# Minibinder substitutions against a Flexistipes ATP-binding protein

Target, an ATP-binding protein from Flexistipes: MYTKPSVMELTVPGNIKLVSALGEMAELFVKNIIKNDSKIQDLAFKINLVLTEAASNAIFYGCKSNNEQVKIKIELDNNTINIEVIDKGGGLELSDIQKPDPFDERGRGLYIIKQFMDSVDYHQNPDGECIFTMKKYITTNSQII

Starting binder: MRFERVVVPFPDLDADPFARELRARFLRLAELARDPGIIEVRLKDRDGRVLFIPILRPRPDRRRR

Backbone model:
Amino acid sequence: MYTKPSVMELTVPGNIKLVSALGEMAELFVKNIIKNDSKIQDLAFKINLVLTEAASNAIFYGCKSNNEQVKIKIELDNNTINIEVIDKGGGLELSDIQKPDPFDERGRGLYIIKQFMDSVDYHQNPDGECIFTMKKYITTNSQII
Amino acid sequence: MRFERVVVPFPDLDADPFARELRARFLRLAELARDPGIIEVRLKDRDGRVLFIPILRPRPDRRRR
Repeated sequence: MYTKPSVMELTVPGNIKLVSALGEMAELFVKNIIKNDSKIQDLAFKINLVLTEAASNAIFYGCKSNNEQVKIKIELDNNTINIEVIDKGGGLELSDIQKPDPFDERGRGLYIIKQFMDSVDYHQNPDGECIFTMKKYITTNSQII
Repeated sequence: MRFERVVVPFPDLDADPFARELRARFLRLAELARDPGIIEVRLKDRDGRVLFIPILRPRPDRRRR
């Protein structure tokens, strides 16, 4: 019987040096939960890229100090890959006053995310955590597992 | 159902290429996180059952032989 993880949860410190390794971990996970073909390679690469951008933003704007954590959840739910990136939302207080507008740089990353993902949502929960949610629909739900 | 922090030893990994590669990526995260931060990775099945929890120790581990 195939042991099939369908959820990967990551909790990491808000250290920008980790983001490329996090992207690689997401890529590995996606390749494992969906059968490997050329379509899977492209999807897994896009998930790597998207997660790297989302995690970079969470760390840069959401981590107030080096002690804060970023939480990432990647889940296959039927025919949808769901990705959540969660931060505390406090980091902007240190850098949101008169800092150079990161719109130029973050705008490119968000643009890339919106080009790759089928839906993107961003909200703050009652606890003050910022939750960035991305969804990708898998068009071939009939693939043999 | 309770999740607890458990050090799950990696099995002898020759039989499962995914588990081998996952362990390698997990160790890479540990190497990059030079400061002793808490890094957790959890894999779950579709029913929410935890399949695997590697837990990183602080950087100055005993040498492995």

Every structure and binding outcome here comes from computation, with nothing measured experimentally.

## Mutant 1

What happens when the binder's helix changes leucine 22 to valine?

Result: Predicted binding is stronger. Leu22 rests against the target's Met25 and Leu28, whereas the shorter Val22 only grazes these and Met8. Binder Leu29 also loses its contact with target Met25. Lighter packing does not readily explain the gain. This mutant becomes the best design so far.

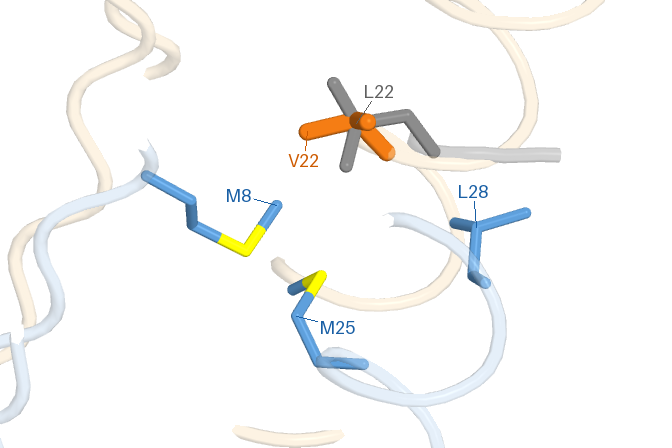
Leucine 22 to valine, with the old side chain gray, the new one orange, and target Met8, Met25 and Leu28 blue. Only one of the repeated predictions is pictured each time, with dashes for its possible hydrogen bonds; the description keeps to bonds found in a majority of the models.

## Mutant 2

How does the binder fare with valine 8 to isoleucine, leucine 29 to isoleucine, arginine 34 to tryptophan and arginine 42 to lysine?

Result: The set is expected to reduce affinity. In the binder's helix, Leu29 reaches target Leu18, Ala21 and Leu22, but Ile29 keeps only Leu18. That thinner hydrophobic packing may outweigh removing the loop's Arg34 from beside the like-charged target Lys17. Strand position 42 keeps its backbone hydrogen bond to target Glu9.

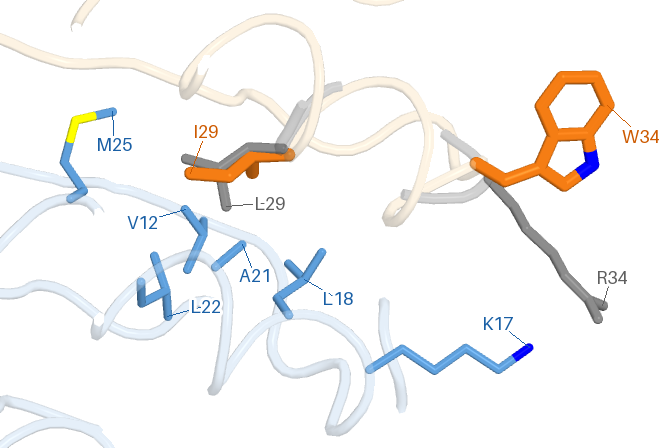
Leucine 29 to isoleucine and arginine 34 to tryptophan, near target Lys17, Leu18, Ala21 and Leu22.

## Mutant 3

What follows from phenylalanine 18 to tyrosine, phenylalanine 26 to leucine, glutamate 40 to asparagine and lysine 44 to leucine?

Result: A large loss is predicted, and the binder cannot be placed reliably. Its helix residue Phe18 normally nestles among target Pro5, Leu28, Phe29 and Asn32, while its strand residue Lys44 forms a salt bridge with target Glu9. Disturbing either could matter, but the effects cannot be separated.

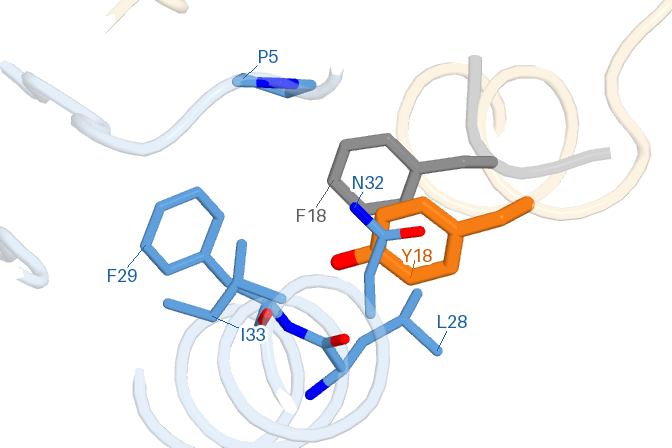
Phenylalanine 18 to tyrosine, with target Pro5, Leu28, Phe29 and Asn32.

## Mutant 4

What is the effect of phenylalanine 10 to methionine, arginine 25 to lysine, leucine 29 to proline and lysine 44 to asparagine?

Result: Predicted binding is much weaker, with no dependable model of the complex. Proline at 29 may distort the binder's helix where it meets target Leu18, Ala21 and Leu22. Neutral Asn44 also cannot replace the salt bridge to target Glu9.

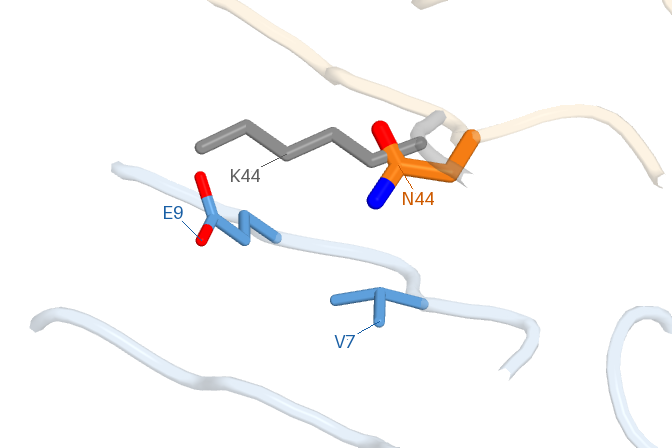
Lysine 44 to asparagine, beside target Val7 and Glu9.

## Mutant 5

What comes of phenylalanine 10 to proline, arginine 25 to isoleucine, leucine 29 to phenylalanine and isoleucine 39 to leucine?

Result: These substitutions are expected to reduce affinity sharply. On the binder's helix, Ile25 contacts target Met25 and Leu28 but forfeits arginine's salt bridge to Glu24, which binder Arg28 takes up. Phe29 loses target Leu22, and loop residue 39 shifts from target Pro13 to Val12. The larger ring at 29 may fit poorly, though no single cause is isolated.

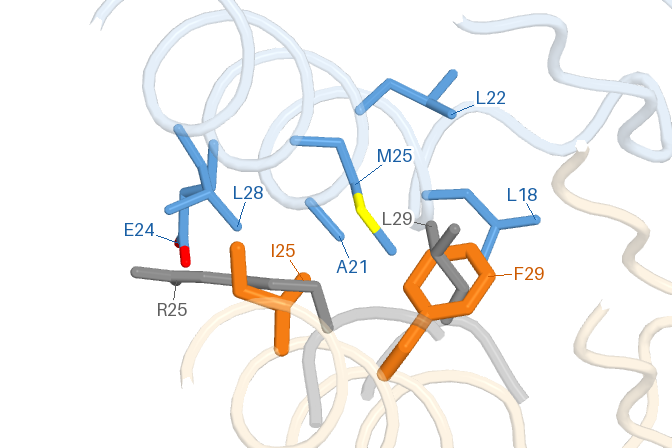
Leucine 29 to phenylalanine and arginine 25 to isoleucine, facing target Leu18, Ala21, Leu22, Glu24, Met25 and Leu28.

## Mutant 6

How does the design respond to phenylalanine 10 to methionine, phenylalanine 18 to leucine, aspartate 45 to glutamate and leucine 51 to histidine?

Result: The predicted loss is large, and the binder's position becomes uncertain. Its Leu51, on the third strand, ordinarily lies against target Thr3 and Pro5, and its Phe18 also covers Pro5. A more polar histidine and a smaller leucine may together loosen this patch.

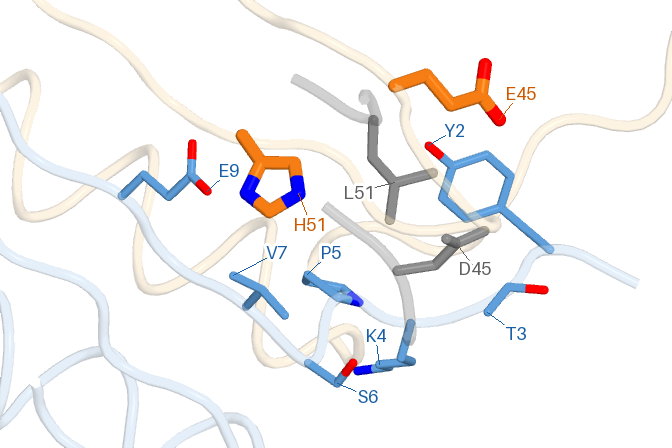
Aspartate 45 to glutamate and leucine 51 to histidine, overlaid on the earlier pose near target Thr3, Lys4, Pro5 and Ser6.

## Mutant 7

What happens with arginine 28 to alanine, isoleucine 39 to phenylalanine, glutamate 40 to proline and leucine 51 to histidine?

Result: Predicted binding is far weaker, and no trustworthy pose emerges. The binder's second strand pairs with a target strand, with Glu40 hydrogen-bonding to target Thr11 backbone to backbone. Proline lacks an amide hydrogen and could disrupt this pairing, while bulky Phe39 might crowd target Pro13.

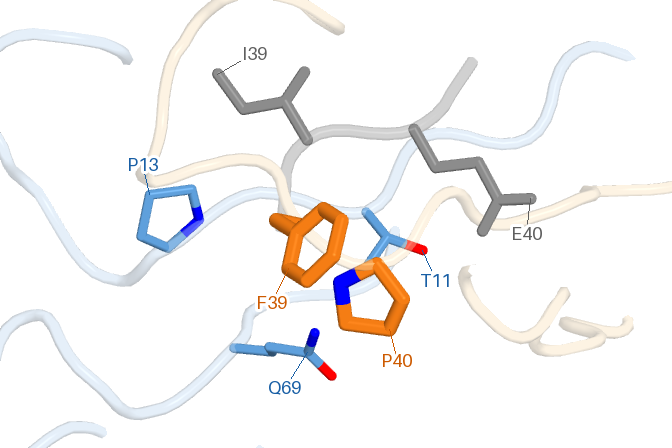
Isoleucine 39 to phenylalanine and glutamate 40 to proline, overlaid on the earlier pose by target Thr11 and Pro13.

## Mutant 8

What is the outcome of phenylalanine 18 to methionine, isoleucine 38 to valine, lysine 44 to arginine and arginine 46 to proline?

Result: A large loss is predicted. In the binder's loop, Arg46 makes a backbone hydrogen bond to target Ser6 and a salt bridge to Asp77. Pro46 merely rests on Ser6, a plausible contributor. Val38 also loosens its hold on target Pro13, and Met18 loses target Leu28. Arg44 preserves both the strand pairing and the salt bridge to target Glu9.

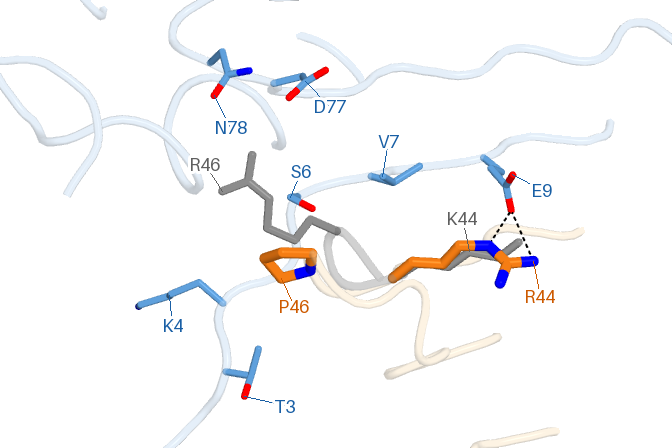
Lysine 44 to arginine and arginine 46 to proline, with target Ser6, Val7, Glu9 and Asp77.

## Mutant 9

How does the binder fare with leucine 32 to tyrosine, glutamate 40 to glutamine, lysine 44 to leucine and leucine 51 to tyrosine?

Result: This mutant is expected to reduce affinity greatly. The strands still pair, but Leu44 cannot form the salt bridge to target Glu9, which passes to binder Arg42. In the helix, Tyr32 only brushes target Leu18, where leucine sits snugly. Tyr51 leaves target Thr3 and Pro5 for Tyr2, and binder Leu43 trades target Phe29 for Pro5. Several displaced hydrophobic contacts may add up.

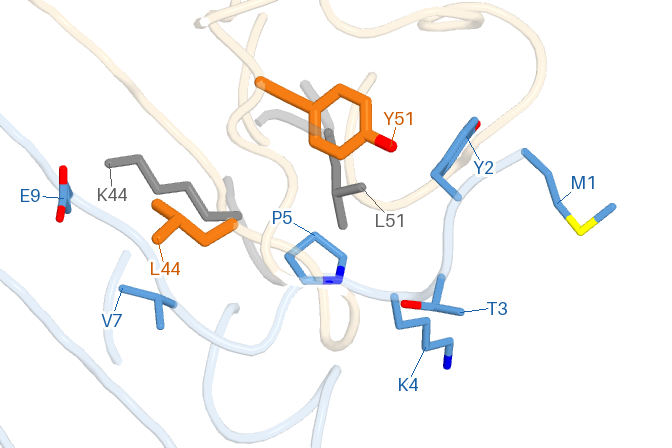
Lysine 44 to leucine and leucine 51 to tyrosine, near target Tyr2, Thr3, Pro5, Val7 and Glu9.

## Mutant 10

What follows from proline 9 to leucine, phenylalanine 10 to asparagine, arginine 28 to isoleucine and valine 41 to histidine?

Result: Predicted binding is much weaker, without a reliable docking position. Of these binder residues, only Val41, on the pairing strand, has a firm target contact, with Leu10. A larger, polar histidine probably suits that oily spot poorly, although the other substitutions could affect the binder's fold.

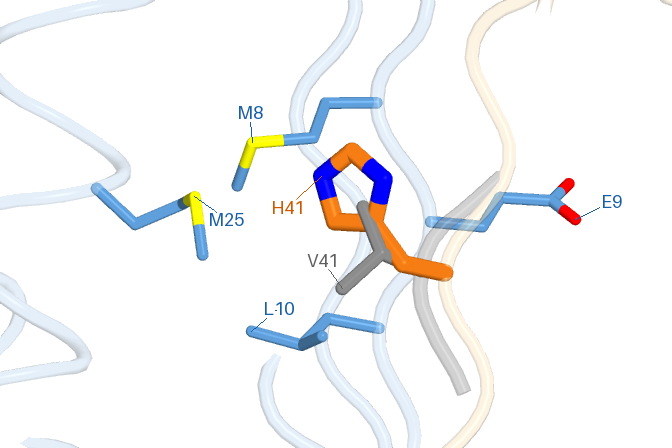
Valine 41 to histidine, among target Met8, Leu10 and Met25.

## Mutant 11

What is the effect of arginine 28 to lysine, leucine 32 to phenylalanine, lysine 44 to glutamate and arginine 49 to leucine?

Result: The set brings a large predicted loss and leaves the complex ill-defined. Glu44 puts a negative charge where lysine pairs with target Glu9, likely turning attraction into repulsion. Phe32 also adds bulk where the binder's helix meets target Leu18.

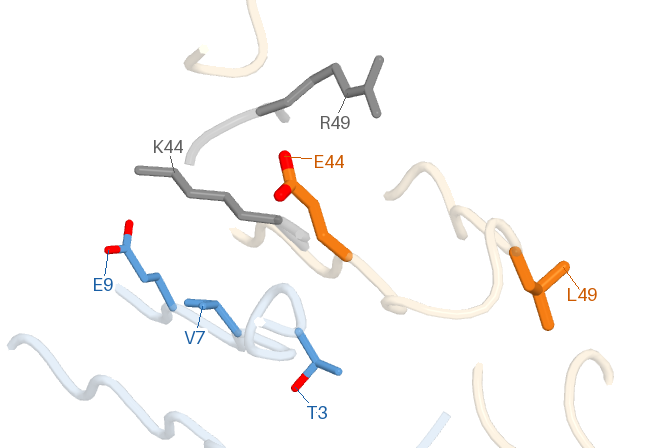
Lysine 44 to glutamate and arginine 49 to leucine, with target Thr3, Val7 and Glu9.

## Mutant 12

What comes of arginine 25 to lysine, leucine 32 to phenylalanine, glutamate 40 to aspartate and lysine 44 to proline?

Result: Predicted binding is far weaker, and the pose is again uncertain. Binder Lys44 normally makes backbone hydrogen bonds with target Ser6 and Val7 as well as its salt bridge. Proline removes both the charge and the amide hydrogen, which could unfasten this end of the strand.

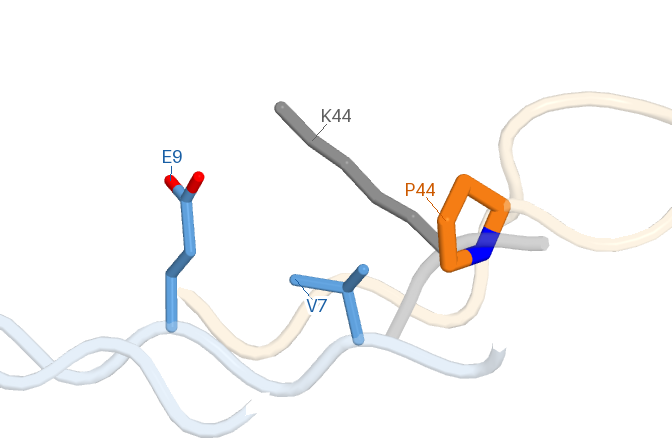
Lysine 44 to proline, next to target Val7 and Glu9.

## Mutant 13

What does phenylalanine 18 to tyrosine do alone in the binder's helix?

Result: It is expected to reduce affinity sharply. The ring still contacts target Pro5, Leu28, Phe29 and Asn32, so no missing partner explains the loss. The added hydroxyl may be costly to bury in this largely nonpolar pocket. This substitution could by itself account for mutant 3.

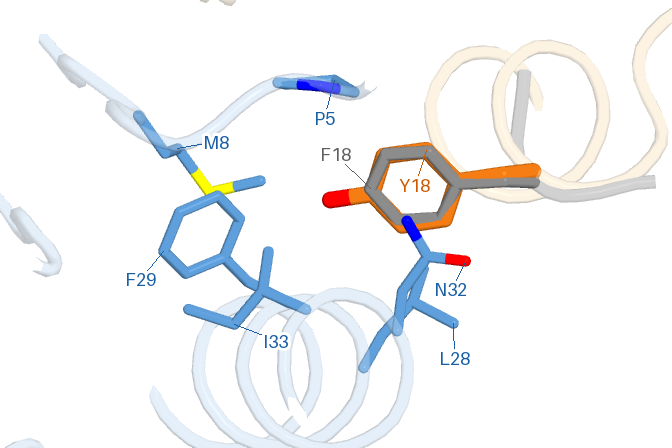
Phenylalanine 18 to tyrosine, surrounded by target Pro5, Met8, Leu28, Phe29 and Asn32.

## Mutant 14

What happens when the binder's first strand changes proline 9 to tyrosine?

Result: Predicted binding is essentially unchanged. Neither residue makes a lasting contact with the target, which probably explains the tolerance. The best design so far remains mutant 1.

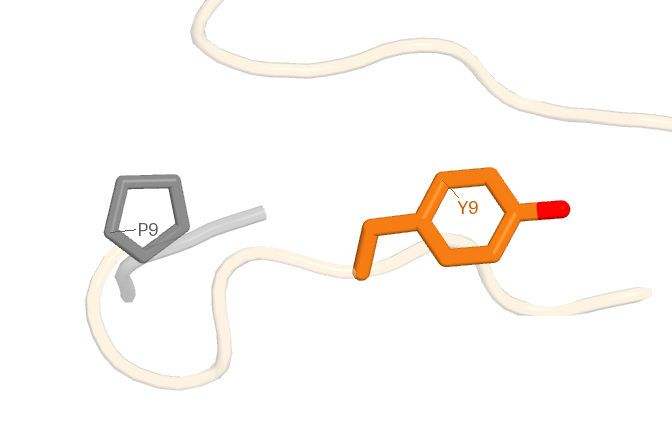
Proline 9 to tyrosine, with the old binder overlaid on the new pose and no target residue near enough to draw.

## Mutant 15

How does the design respond to proline 9 to isoleucine, isoleucine 39 to valine, glutamate 40 to asparagine and arginine 42 to lysine?

Result: The combination is expected to enhance affinity. Asn40 and Lys42 keep the backbone hydrogen bonds to target Thr11 and Glu9, Val39 sits more lightly on target Pro13, and Ile9 stays out of contact. Elsewhere, binder Leu13 gains target Pro5, binder Arg25 gains target Leu28, and binder Ala33 gains target Pro13. The binder may settle more closely overall, but no one substitution can be credited. All four carry forward in the best design so far.

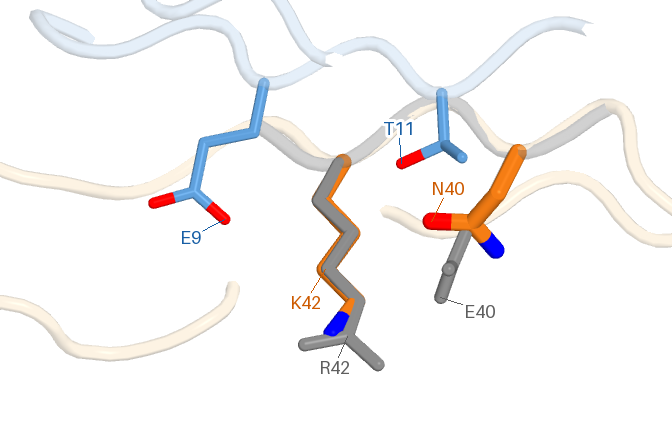
Glutamate 40 to asparagine and arginine 42 to lysine, opposite target Thr11 and Glu9.

## Mutant 16

What follows from leucine 43 to isoleucine on the binder's second strand?

Result: A loss is predicted. Leu43 reaches target Met8 and Phe29, whereas Ile43 keeps Met8 but exchanges Phe29 for Pro5. Binder Leu13 also loses target Pro5. Branching nearer the backbone may keep isoleucine from filling the same space, despite its equal size.

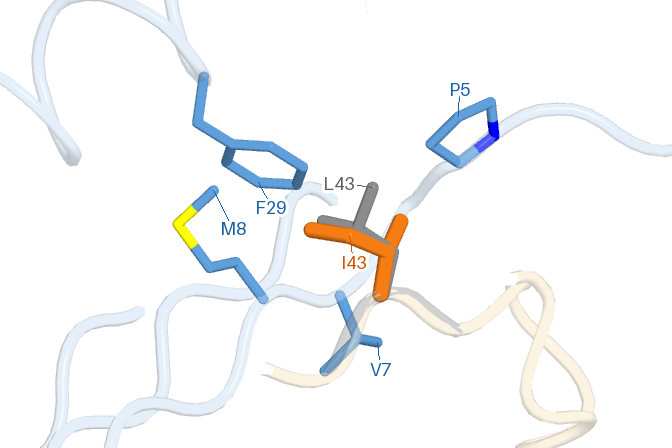
Leucine 43 to isoleucine, with target Pro5, Met8 and Phe29.

## Mutant 17

What is the effect of lysine 42 to arginine, restoring this strand position's original residue?

Result: Predicted binding stays about level. Both residues are positive and hydrogen-bond to target Glu9 through the backbone. Lysine is retained, though it probably contributes little to the gain in mutant 15.

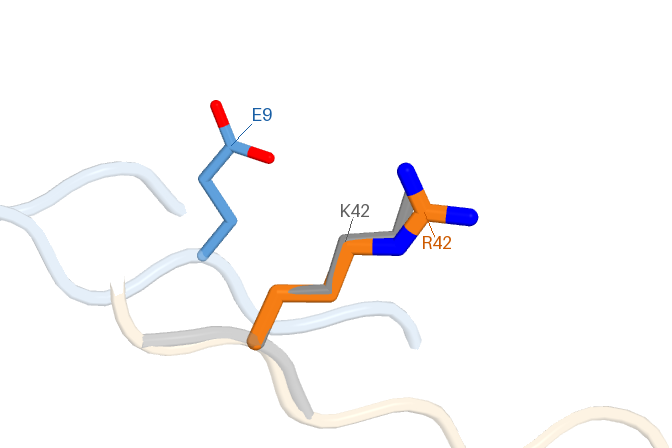
Lysine 42 to arginine, beside target Glu9.

## Mutant 18

What does phenylalanine 18 to methionine do alone in the binder's helix?

Result: No appreciable change in affinity is predicted. Met18 keeps target Pro5, Phe29 and Asn32 and loses Leu28, while binder Val22 now packs against target Met25. A flexible, nonpolar chain apparently can stand in for the ring, which points toward the other substitutions in mutant 8. Phe18 stays.

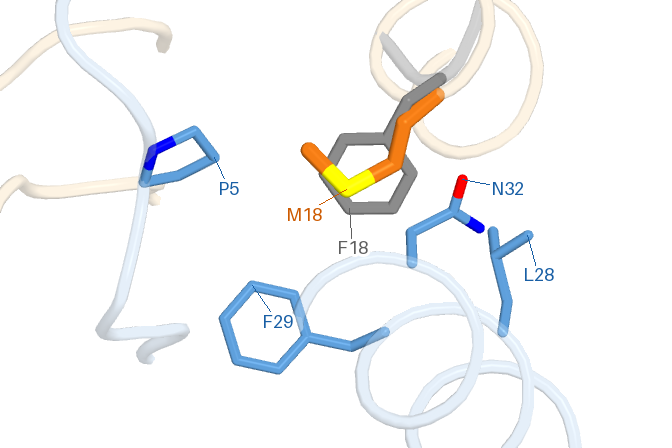
Phenylalanine 18 to methionine, among target Pro5, Leu28, Phe29 and Asn32.

## Mutant 19

What comes of asparagine 40 to histidine on the binder's second strand?

Result: Predicted binding is weaker. His40 keeps the backbone hydrogen bond to target Thr11 and adds packing against it, so the local contacts do not explain the loss. Binder Leu13 loses target Pro5, perhaps reflecting a small shift in the complex.

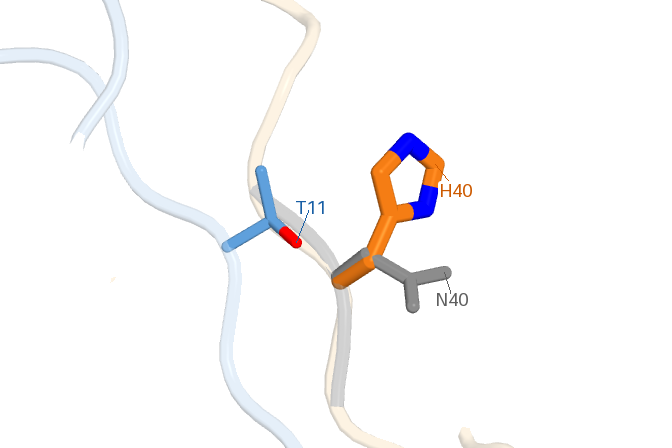
Asparagine 40 to histidine, opposite target Thr11.

## The final design

The best design overall is mutant 15, with a confidently modelled interface and a large predicted gain over the start. It carries Ile9, Val22, Val39, Asn40 and Lys42.

Final binder: MRFERVVVIFPDLDADPFAREVRARFLRLAELARDPGIVNVKLKDRDGRVLFIPILRPRPDRRRR

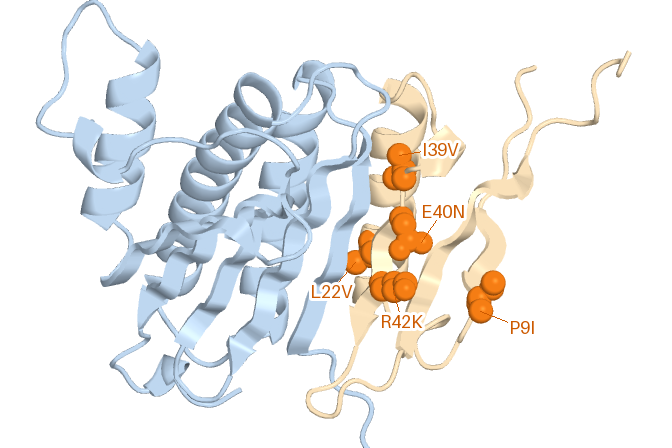
The whole final complex, with the target pale blue, the binder pale orange and the substituted side chains as orange spheres.

## What this target wants

The predictions favor a binder that pairs a strand with the target's Ser6 to Thr11 and lays a helix against the neighboring hydrophobic surface.

Along the strand, binder positions 40, 42 and 44 supply backbone hydrogen bonds. Asparagine is preferred to histidine at 40, either lysine or arginine serves at 42, and Lys44 complements target Glu9. Between them, nonpolar Val41 meets target Leu10, and leucine suits 43 better than isoleucine, reaching target Met8 and Phe29.

On the helix, position 18 favors phenylalanine or methionine for the pocket by target Pro5 and Phe29, and valine is preferred to leucine at 22. Arg25 pairs with target Glu24, while Leu29 and Leu32 cover target Leu18. At the edges, binder Ile38 meets target Pro13, binder Arg46 bonds to target Ser6, and binder Leu13 and Leu51 meet target Pro5.

The clearest thing to avoid is tyrosine at 18. The predictions also disfavor proline at 29, 40, 44 or 46, loss of the positive charge at 44, and aromatic rings at 29, 32, 41 or 51, though that evidence comes only from combined substitutions.